# A nanobody against a bacterial thioesterase, edit by edit

The surface covered by this nanobody, on a thioesterase from Pseudomonadota, had two parts. One was a stretch of beta strands with an adjoining loop, where hydrophobic side chains lay among charged ones. The other was the helix at the end of the chain.

Target sequence: MKFSLPQKKVFLHSSNITVNWGDMDALGHVNNTMYFRYMETARVNWLNSLGIKLGENNQSFIIVNAFCEFLAPLTYPQTLEIKTFISKMGNTSIDISHDLEIEDQDQKPNLIANGFVTCVWFDFKENKSASLPTVLTDLFRNLK

Starting nanobody: EVQLVESGGGLVQAGGSLRLSCVASGITVSTAQLAWYRQPPGNERDWVATIYGKSIAYADSVKGRFTVSRDNAKNTLYLQMNSLEPEDTATYYCWDQKNLIWGQGTLVTVSS

Structure prediction before any mutation:
């Protein structure tokens, strides 16, 4: 395994994502590539909740890696809960993990996948990494 | 204007239980994103649990032993701690993520 799951993490946000019929492939299950799209949506929803607008001032997060462990298949129809956690913050980067959960028939959460990504704050006008938005650095300073 | 006040800490023997309370003012507990953190003596603060809407998340070290709940009528967040061990000794804090506000903490000491 190329990446280790974080040992220490902090809950940031939870999003509900609807699985669409068109997300399934010919095998009748959600295509594995869609899991990355769902996690991306969860990260965008989290950033929106903080008032961070991607692309504003020619700046946004880019990802430099992505990892997903597929534990159980998904099918339509389904609502997916994605929990977003942070484990590490650098000057220009943040390590994000996700737990992808569904409710089983007993309405108990079931982990069906987990993911990890390293995000870098990037200035597209200057073509280089930039310091993280202050709302994020303030959050982590407050935690310490 | 936001205030969080923890209570319920104390000395308990290993295997015992405690319930911590966090009374909030200036925010509404039912809609807030609230968390429990703990700071063991001489160490950094560690995330324990978060409640956010209908979602509850726990750190791996406390899953199955700790339960978060809230009483919306009393605007209060609770942490039920069962099967306590000496490693659970810490000052426990309530945290409001949106406003970046901490309570003053309540000390839990778990003895052998």
């Amino acid at each position: 395994m190329k990446f280790s799951l974080p040992q220490k993490k902090v809950f940031l946000h939870s999003s509900n994502i609807t699985v669409n019929w068109g997300d399934m492939d010919a095998l009748g299950h959600v295509n594995n590539t869609m899991y990355f799209r769902y996690m991306e949506t969860a990260r965008v929803n989290w950033l929106n909740s903080l008032g961070i607008k991607l692309g504003e001032n020619n700046q946004s997060f880019i990802i430099v890696n992505a990892f997903c462990e597929f534990l159980a298949p998904l099918t339509y129809p389904q609502t997916l809960e994605i929990k977003t956690f942070i484990s590490k913050m650098g000057n220009t980067s943040i390590d994000i993990s996700h737990d992808l959960e569904i409710e089983d028939q007993d309405q108990k959460p079931n982990l069906i996948a987990n993911g990890f990504v390293t995000c870098v704050w990037f200035d597209f006008k200057e073509n280089k990494s930039a310091s993280l938005p202050t709302v994020l650095t303030d959050l982590f300073r407050n935690l310490k | 204007e936001v205030q969080l006040v923890e209570s319920g800490g104390g000395l308990v023997q290993a295997g015992g239980s405690l319930r911590l309370s966090c009374v909030a003012s200036g925010i509404t507990v039912s809609t807030a994103q609230l968390a429990w953190y703990r700071q063991p003596p001489g160490n950094e603060r560690d995330w324990v649990a978060t409640i956010y809407g209908k979602s509850i998340a726990y750190a791996d070290s406390v899953k199955g032993r700790f339960t978060v709940s809230r009483d919306n009528a009393k605007n209060t967040l609770y942490l039920q701690m069962n099967s306590l061990e000496p490693e659970d000794t810490a000052t426990y804090y309530c945290w409001d993520q949106k406003n970046l506000i901490w309570g003053q903490g309540t000390l839990v000491t778990v003895s052998s």

Numbering runs sequentially along each chain and follows no antibody scheme. All the structures were computed, so every effect on binding that follows is a prediction rather than a measurement.

At the outset, the binder's CDR2 and framework Trp47 lay over the strands, around the target's Phe11. Its CDR3, with framework Tyr37 and Trp102, met the helix at Leu139, Asn142 and Leu143. Each variant was made from the best design so far and compared with it.

## L100W

We began in CDR3, replacing Leu100 with tryptophan. The leucine rested against the target's Asp138, Leu139 and Asn142, and its backbone hydrogen-bonded to Asn142. Predicted affinity worsened sharply.

Tryptophan reached the same residues but lost the backbone bond, and the binder's Trp95 and Gln97 lost hydrogen bonds too. The large ring probably disturbed how CDR3 sat.

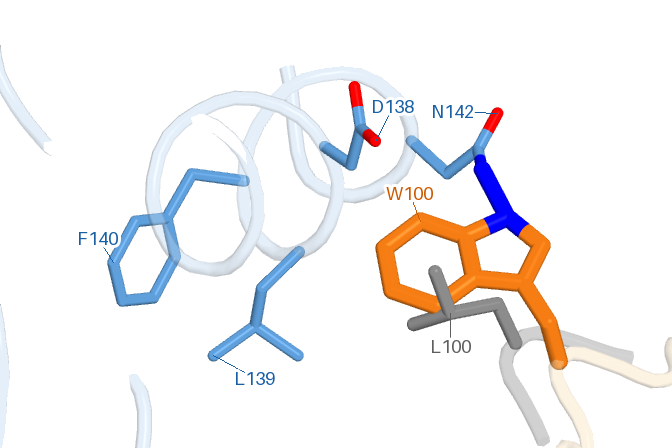
L100W beside the target's Asp138, Leu139 and Asn142, with the old side chain in gray, the new one in orange and target residues in blue. Only one of the repeated predictions is pictured each time, with dashes for its possible hydrogen bonds; a bond that most other predictions lack is treated as absent in the text.

## L100F

Next, the same leucine, lying against the helix, became phenylalanine. Modelled binding trailed that of the starting design.

Again the neighbors were kept and the backbone bond to the target's Asn142 disappeared, though Trp95 and Gln97 held their bonds. A smaller ring seemed less disruptive, yet still a poorer fit than leucine.

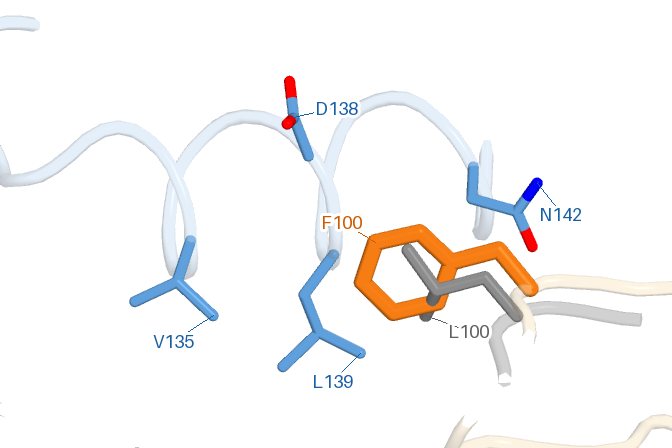
L100F with the target's Val135, Asp138, Leu139 and Asn142.

## S55A

In CDR2, Ser55 made a hydrogen bond to the target's Glu81. With alanine introduced there, predicted affinity fell steeply.

Alanine only grazed the target's Ser14 and Glu81. Removing the hydroxyl probably left this polar patch without a suitable partner.

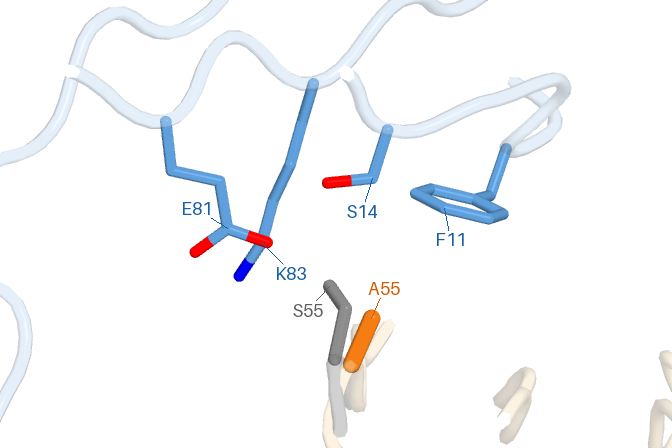
S55A with the target's Phe11, Ser14, Glu81 and Lys83.

## I56N

The neighboring Ile56, which bonded to the target's Lys83 through its backbone, became asparagine. Computed affinity increased relative to the start.

The backbone bond remained, while the binder's Gln33 lost its bond to the target's Leu12 and Trp102 eased away from Asn142. These contacts did not explain the gain, although a polar side chain may suit a position facing solvent. I56N was carried forward.

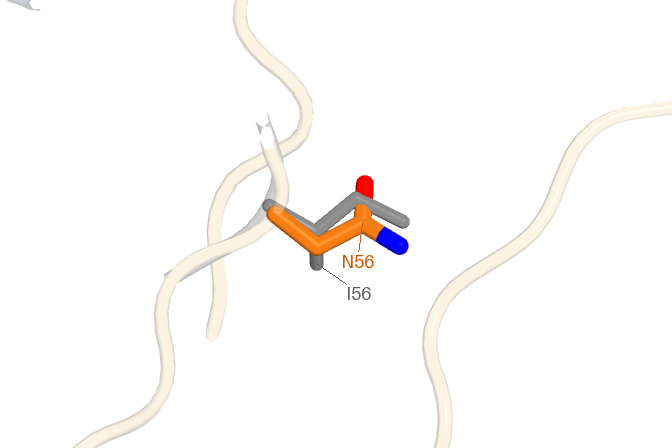
I56N, with no target residue near enough to be drawn.

## S55T

Returning to Ser55 and its bond to the target's Glu81, we came to threonine. For this binder, the edit was predicted to hinder binding.

Threonine kept that bond, added one to the target's Ser14 and touched Phe11. However, the binder's Tyr52 lost its hold on Phe11 and His13. The extra methyl group may have crowded the loop, so a hydroxyl alone was not enough.

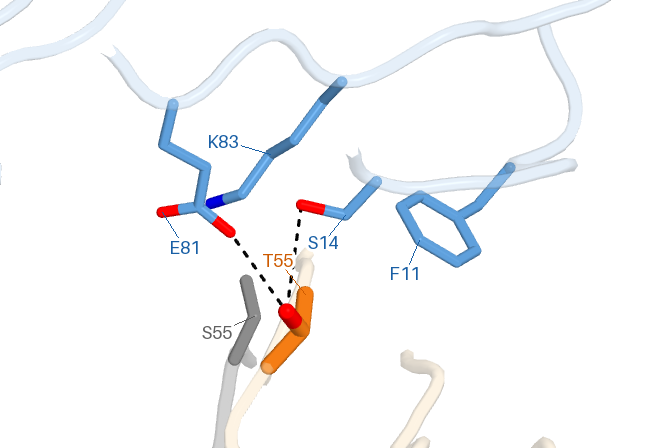
S55T with the target's Phe11, Ser14, Glu81 and Lys83.

## W95L

Trp95 in CDR3 lay against the target's Leu139 and Leu143 and hydrogen-bonded to Asn142. When its leucine variant was set against the best design so far, the predicted advantage went to the variant.

Leucine itself only brushed Leu143, but the framework gained contacts. The binder's Glu44 formed a salt bridge with the target's Lys144, and Arg45 bonded to the backbone of Asn142. Meanwhile, Ser55 lost its bond to Glu81 and Tyr52 left His13. Removing the bulky ring plausibly let the end of the target settle against the framework. W95L was carried forward with I56N.

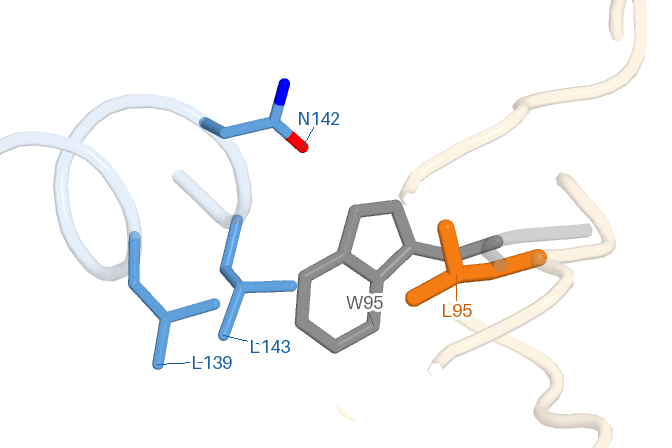
W95L with the target's Leu139, Asn142 and Leu143.

## Q97R

Gln97 in CDR3, by now only skimming the target's Leu139 and Leu143, became arginine. Affinity worsened in the prediction.

Arginine reached the target's Phe11 and bonded to the backbone of Leu12, but the binder's Arg45 lost its bond to Asn142 and Glu44 fitted less closely against Lys144. The long side chain may have favored the strands at the expense of the helix.

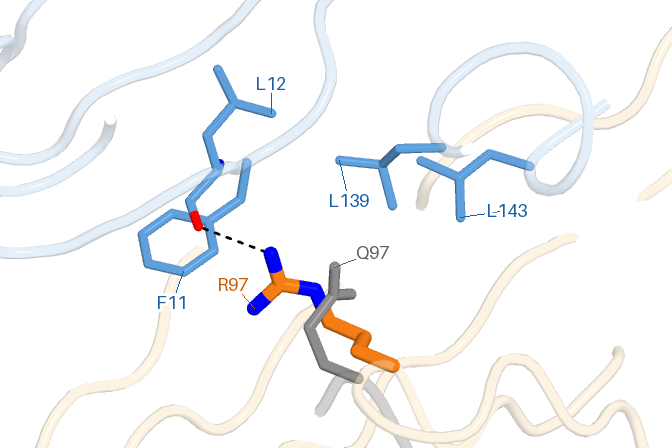
Q97R with the target's Phe11, Leu12, Leu139 and Leu143.

## L100Q

The binder's Leu100, now touching the target's Leu139 and Asn142, was changed to glutamine. The variant's computed binding lagged far behind that of the best design so far.

Glutamine kept only Leu139. The Glu44 salt bridge went, as did the bonds from Arg45 to the target's backbone at Asn142 and Lys144. A polar amide was probably a poor cover for the hydrophobic Leu139.

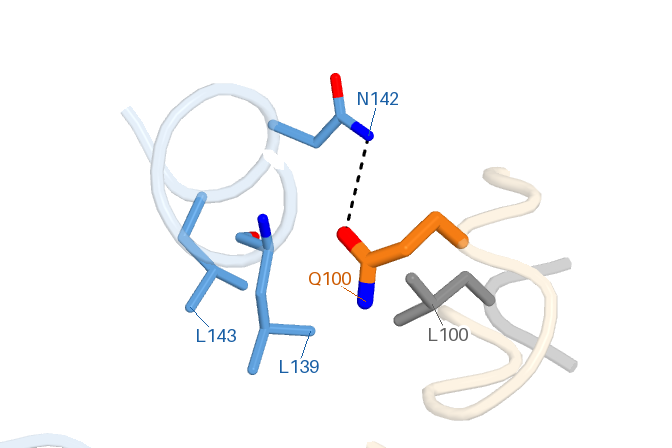
L100Q with the target's Leu139, Asn142 and Leu143.

## T50L

Thr50 in CDR2 sat against the target's Phe11. With leucine in its place, modelled affinity dropped substantially.

Leucine still touched Phe11, but the binder's Tyr52 lost both Phe11 and its hydrogen bond to Glu81. New bonds from Ser55 and Gln97 did not compensate. Leucine ordinarily suits an aromatic partner, so the likely problem was lack of room.

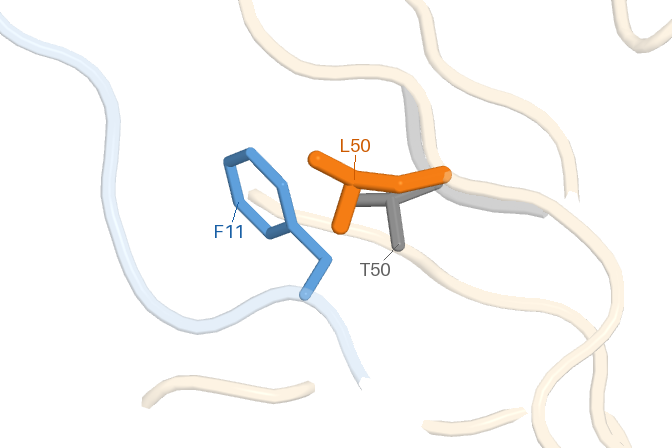
T50L with the target's Phe11.

## Y52E

That same Tyr52, which leaned on the target's Phe11 and Ser14 and bonded to Glu81, became glutamate. Expected affinity decreased relative to the best design so far.

Glutamate found no lasting contact. It presumably covered Phe11 poorly, and its charge may have been unwelcome near Glu81.

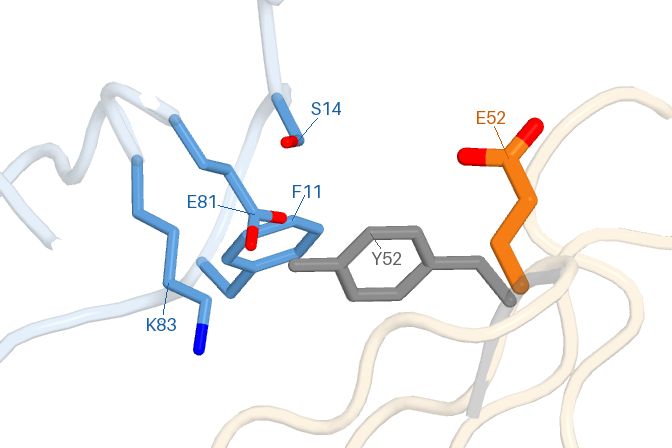
Y52E with the target's Phe11, Ser14, Glu81 and Lys83.

## Y52L

Leucine was then tried in place of Tyr52, with the same contacts to Phe11, Ser14 and Glu81 at stake. The edit was predicted to be roughly neutral for binding.

Leucine preserved the contacts with the target's Phe11 and Ser14, and the binder's Ser55 took over the bond to Glu81. Together with the glutamate result, this suggested that hydrophobic cover mattered more here than the tyrosine hydroxyl. Tyrosine was retained.

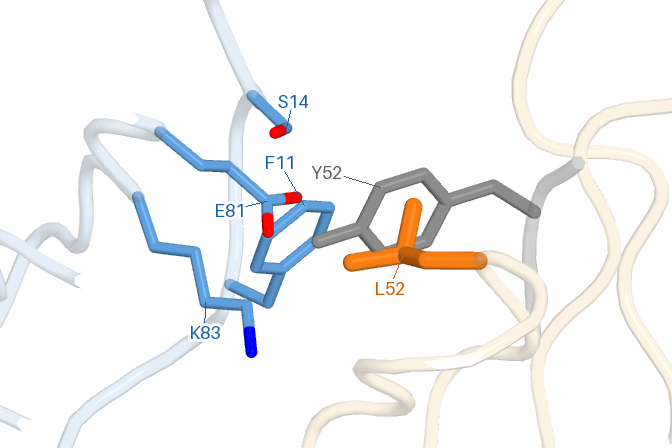
Y52L with the target's Phe11, Ser14, Glu81 and Lys83.

## L95G

The binder's Leu95, in only light contact with the target's Leu143, became glycine. Here the best design so far held a large predicted advantage.

Glycine made no stable contact, and Arg45 lost its backbone bonds to the target's Asn142 and Lys144. Smaller was therefore not always better. Leucine probably filled space or steadied the base of CDR3, whereas glycine left a gap and a more flexible backbone.

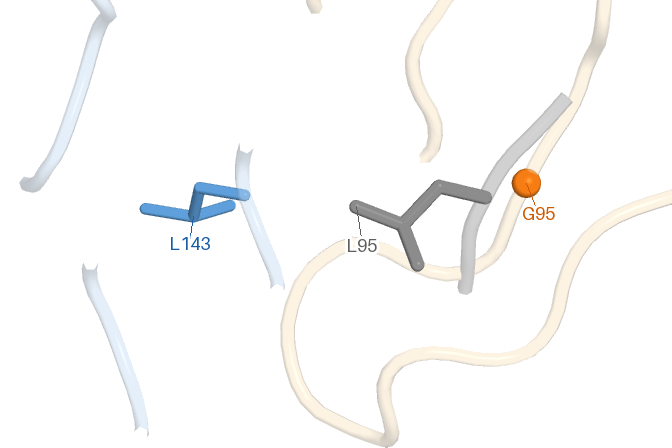
L95G with the target's Leu143.

## L100Y

Tyrosine next replaced the binder's Leu100, which lay against the target's Leu139 and Asn142. The calculation gave a lower affinity.

The ring touched Asn142 and Leu143 but left Leu139, and Arg45 again lost its bonds to the target's backbone. The wider side chain appeared to alter how the helix met the framework.

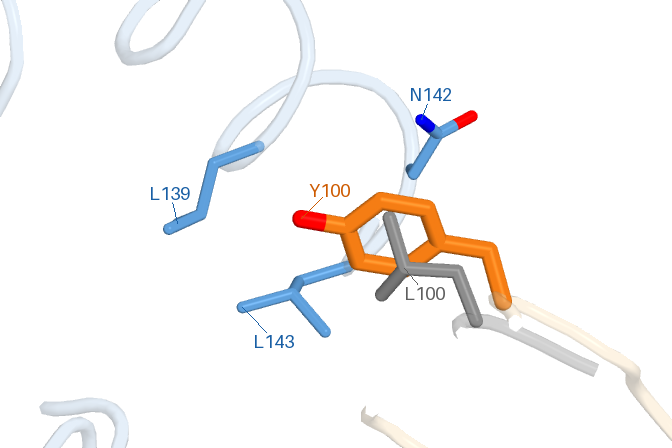
L100Y with the target's Leu139, Asn142 and Leu143.

## L100S

Serine was also substituted for Leu100, the binder's contact with Leu139 and Asn142. Predicted binding fell well short of that of the best design so far.

Serine hydrogen-bonded to the target's Asn142 but no longer covered Leu139, and the Arg45 backbone bonds vanished. As with glutamine, a polar group seemed a poor exchange for hydrophobic contact.

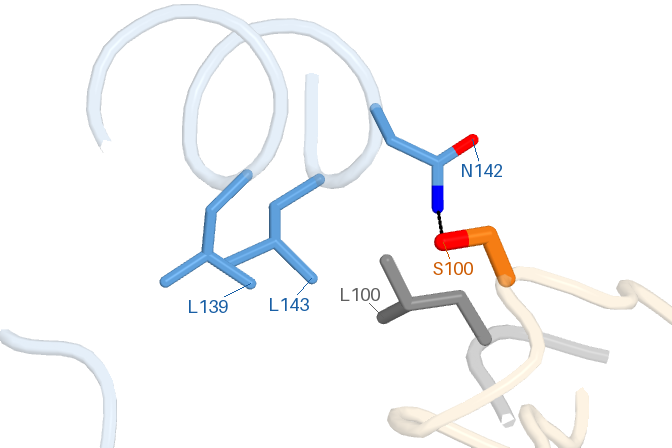
L100S with the target's Leu139, Asn142 and Leu143.

## L100F alongside I56N and W95L

Phenylalanine returned at position 100, this time on the edited binder, where leucine touched the target's Leu139 and Asn142. With it introduced, computed affinity fell.

The ring kept both neighbors and added Leu143, but the binder's Tyr37 lost Leu143 and Arg45 lost Asn142. Its extra reach apparently displaced framework contacts.

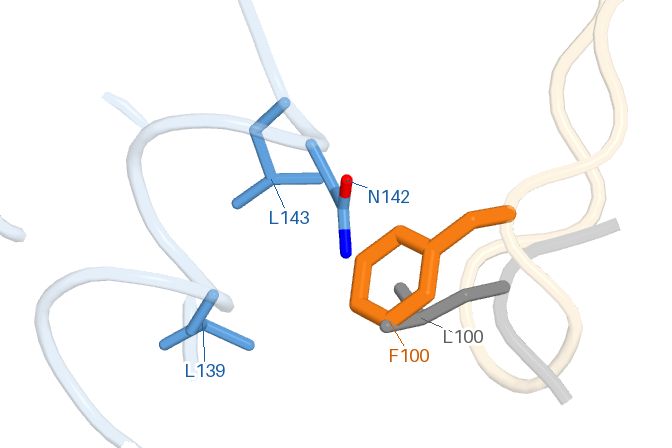
L100F on the edited binder, with the target's Leu139, Asn142 and Leu143.

## S55Y

The binder's Ser55, at this stage just grazing the target's Glu81, became tyrosine. Against the best design so far, modelled affinity decreased greatly.

Tyrosine lay against Glu81 and bonded to the target's Asn16, with no contacts lost elsewhere. The contacts did not account for the drop, though the ring may have been too bulky for this turn.

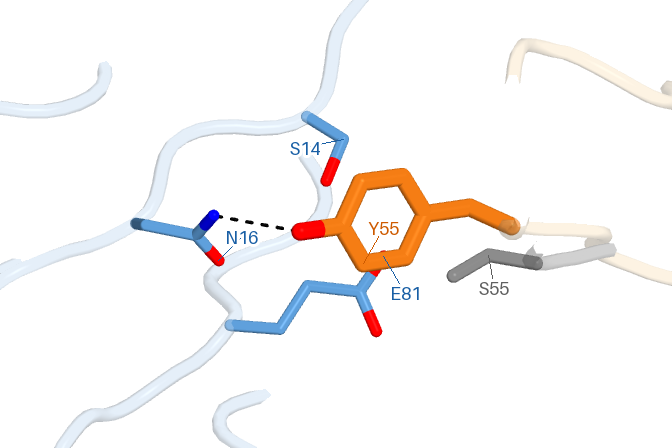
S55Y with the target's Ser14, Asn16 and Glu81.

## A57D

Ala57 in CDR2, nestled against the target's Phe11 and Lys83, became aspartate. This edit was predicted to hinder binding.

Aspartate formed a salt bridge with Lys83 and touched Phe85, but it lost Phe11 and came close to the target's Asp99 and Glu101. Repulsion from those acids and the lost hydrophobic contact probably outweighed the new charge pair.

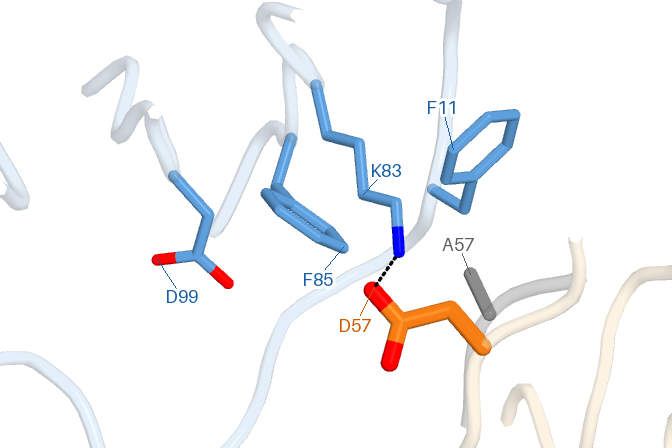
A57D with the target's Phe11, Lys83, Phe85 and Asp99.

## The resulting design

The best design overall carried I56N and W95L. It was predicted to bind far better than the start, and its interface was modelled with confidence.

Final nanobody: EVQLVESGGGLVQAGGSLRLSCVASGITVSTAQLAWYRQPPGNERDWVATIYGKSNAYADSVKGRFTVSRDNAKNTLYLQMNSLEPEDTATYYCLDQKNLIWGQGTLVTVSS

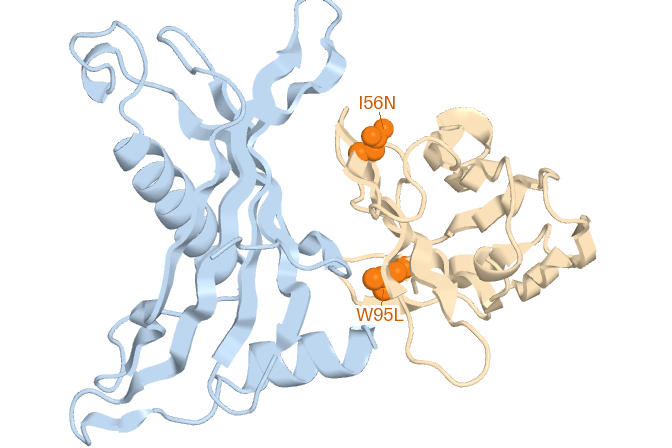
The whole final complex, with the target in pale blue, the binder in pale orange and the side chains that differ from the start as orange spheres.

## What this target wants from a binder

On the strands, the predictions favored close cover of the target's Phe11 by the binder's Trp47, Thr50, Tyr52 and Ala57. They preferred compact side chains at 50 and 57, tyrosine or leucine at 52, serine at 55, and asparagine over isoleucine at 56.

At the helix, they favored medium-sized aliphatic side chains, with leucine at both 95 and 100. In that arrangement, the binder's Tyr37 and Trp102 met the target's Leu143, while Glu44 and Arg45 held the end of the target chain. These framework residues, like Trp47 and the Asp46 that paired with the target's Lys8, were never edited, so their importance was inferred from contacts.

The predictions argued against aromatic or polar replacements at 100, tryptophan or glycine at 95, arginine at 97, extra bulk at 50 or 55, loss of the hydroxyl at 55, and acids at 52 or 57. Above all, they favored side chains that let their neighbors keep their contacts, since a new hydrogen bond or salt bridge often came with weaker computed binding.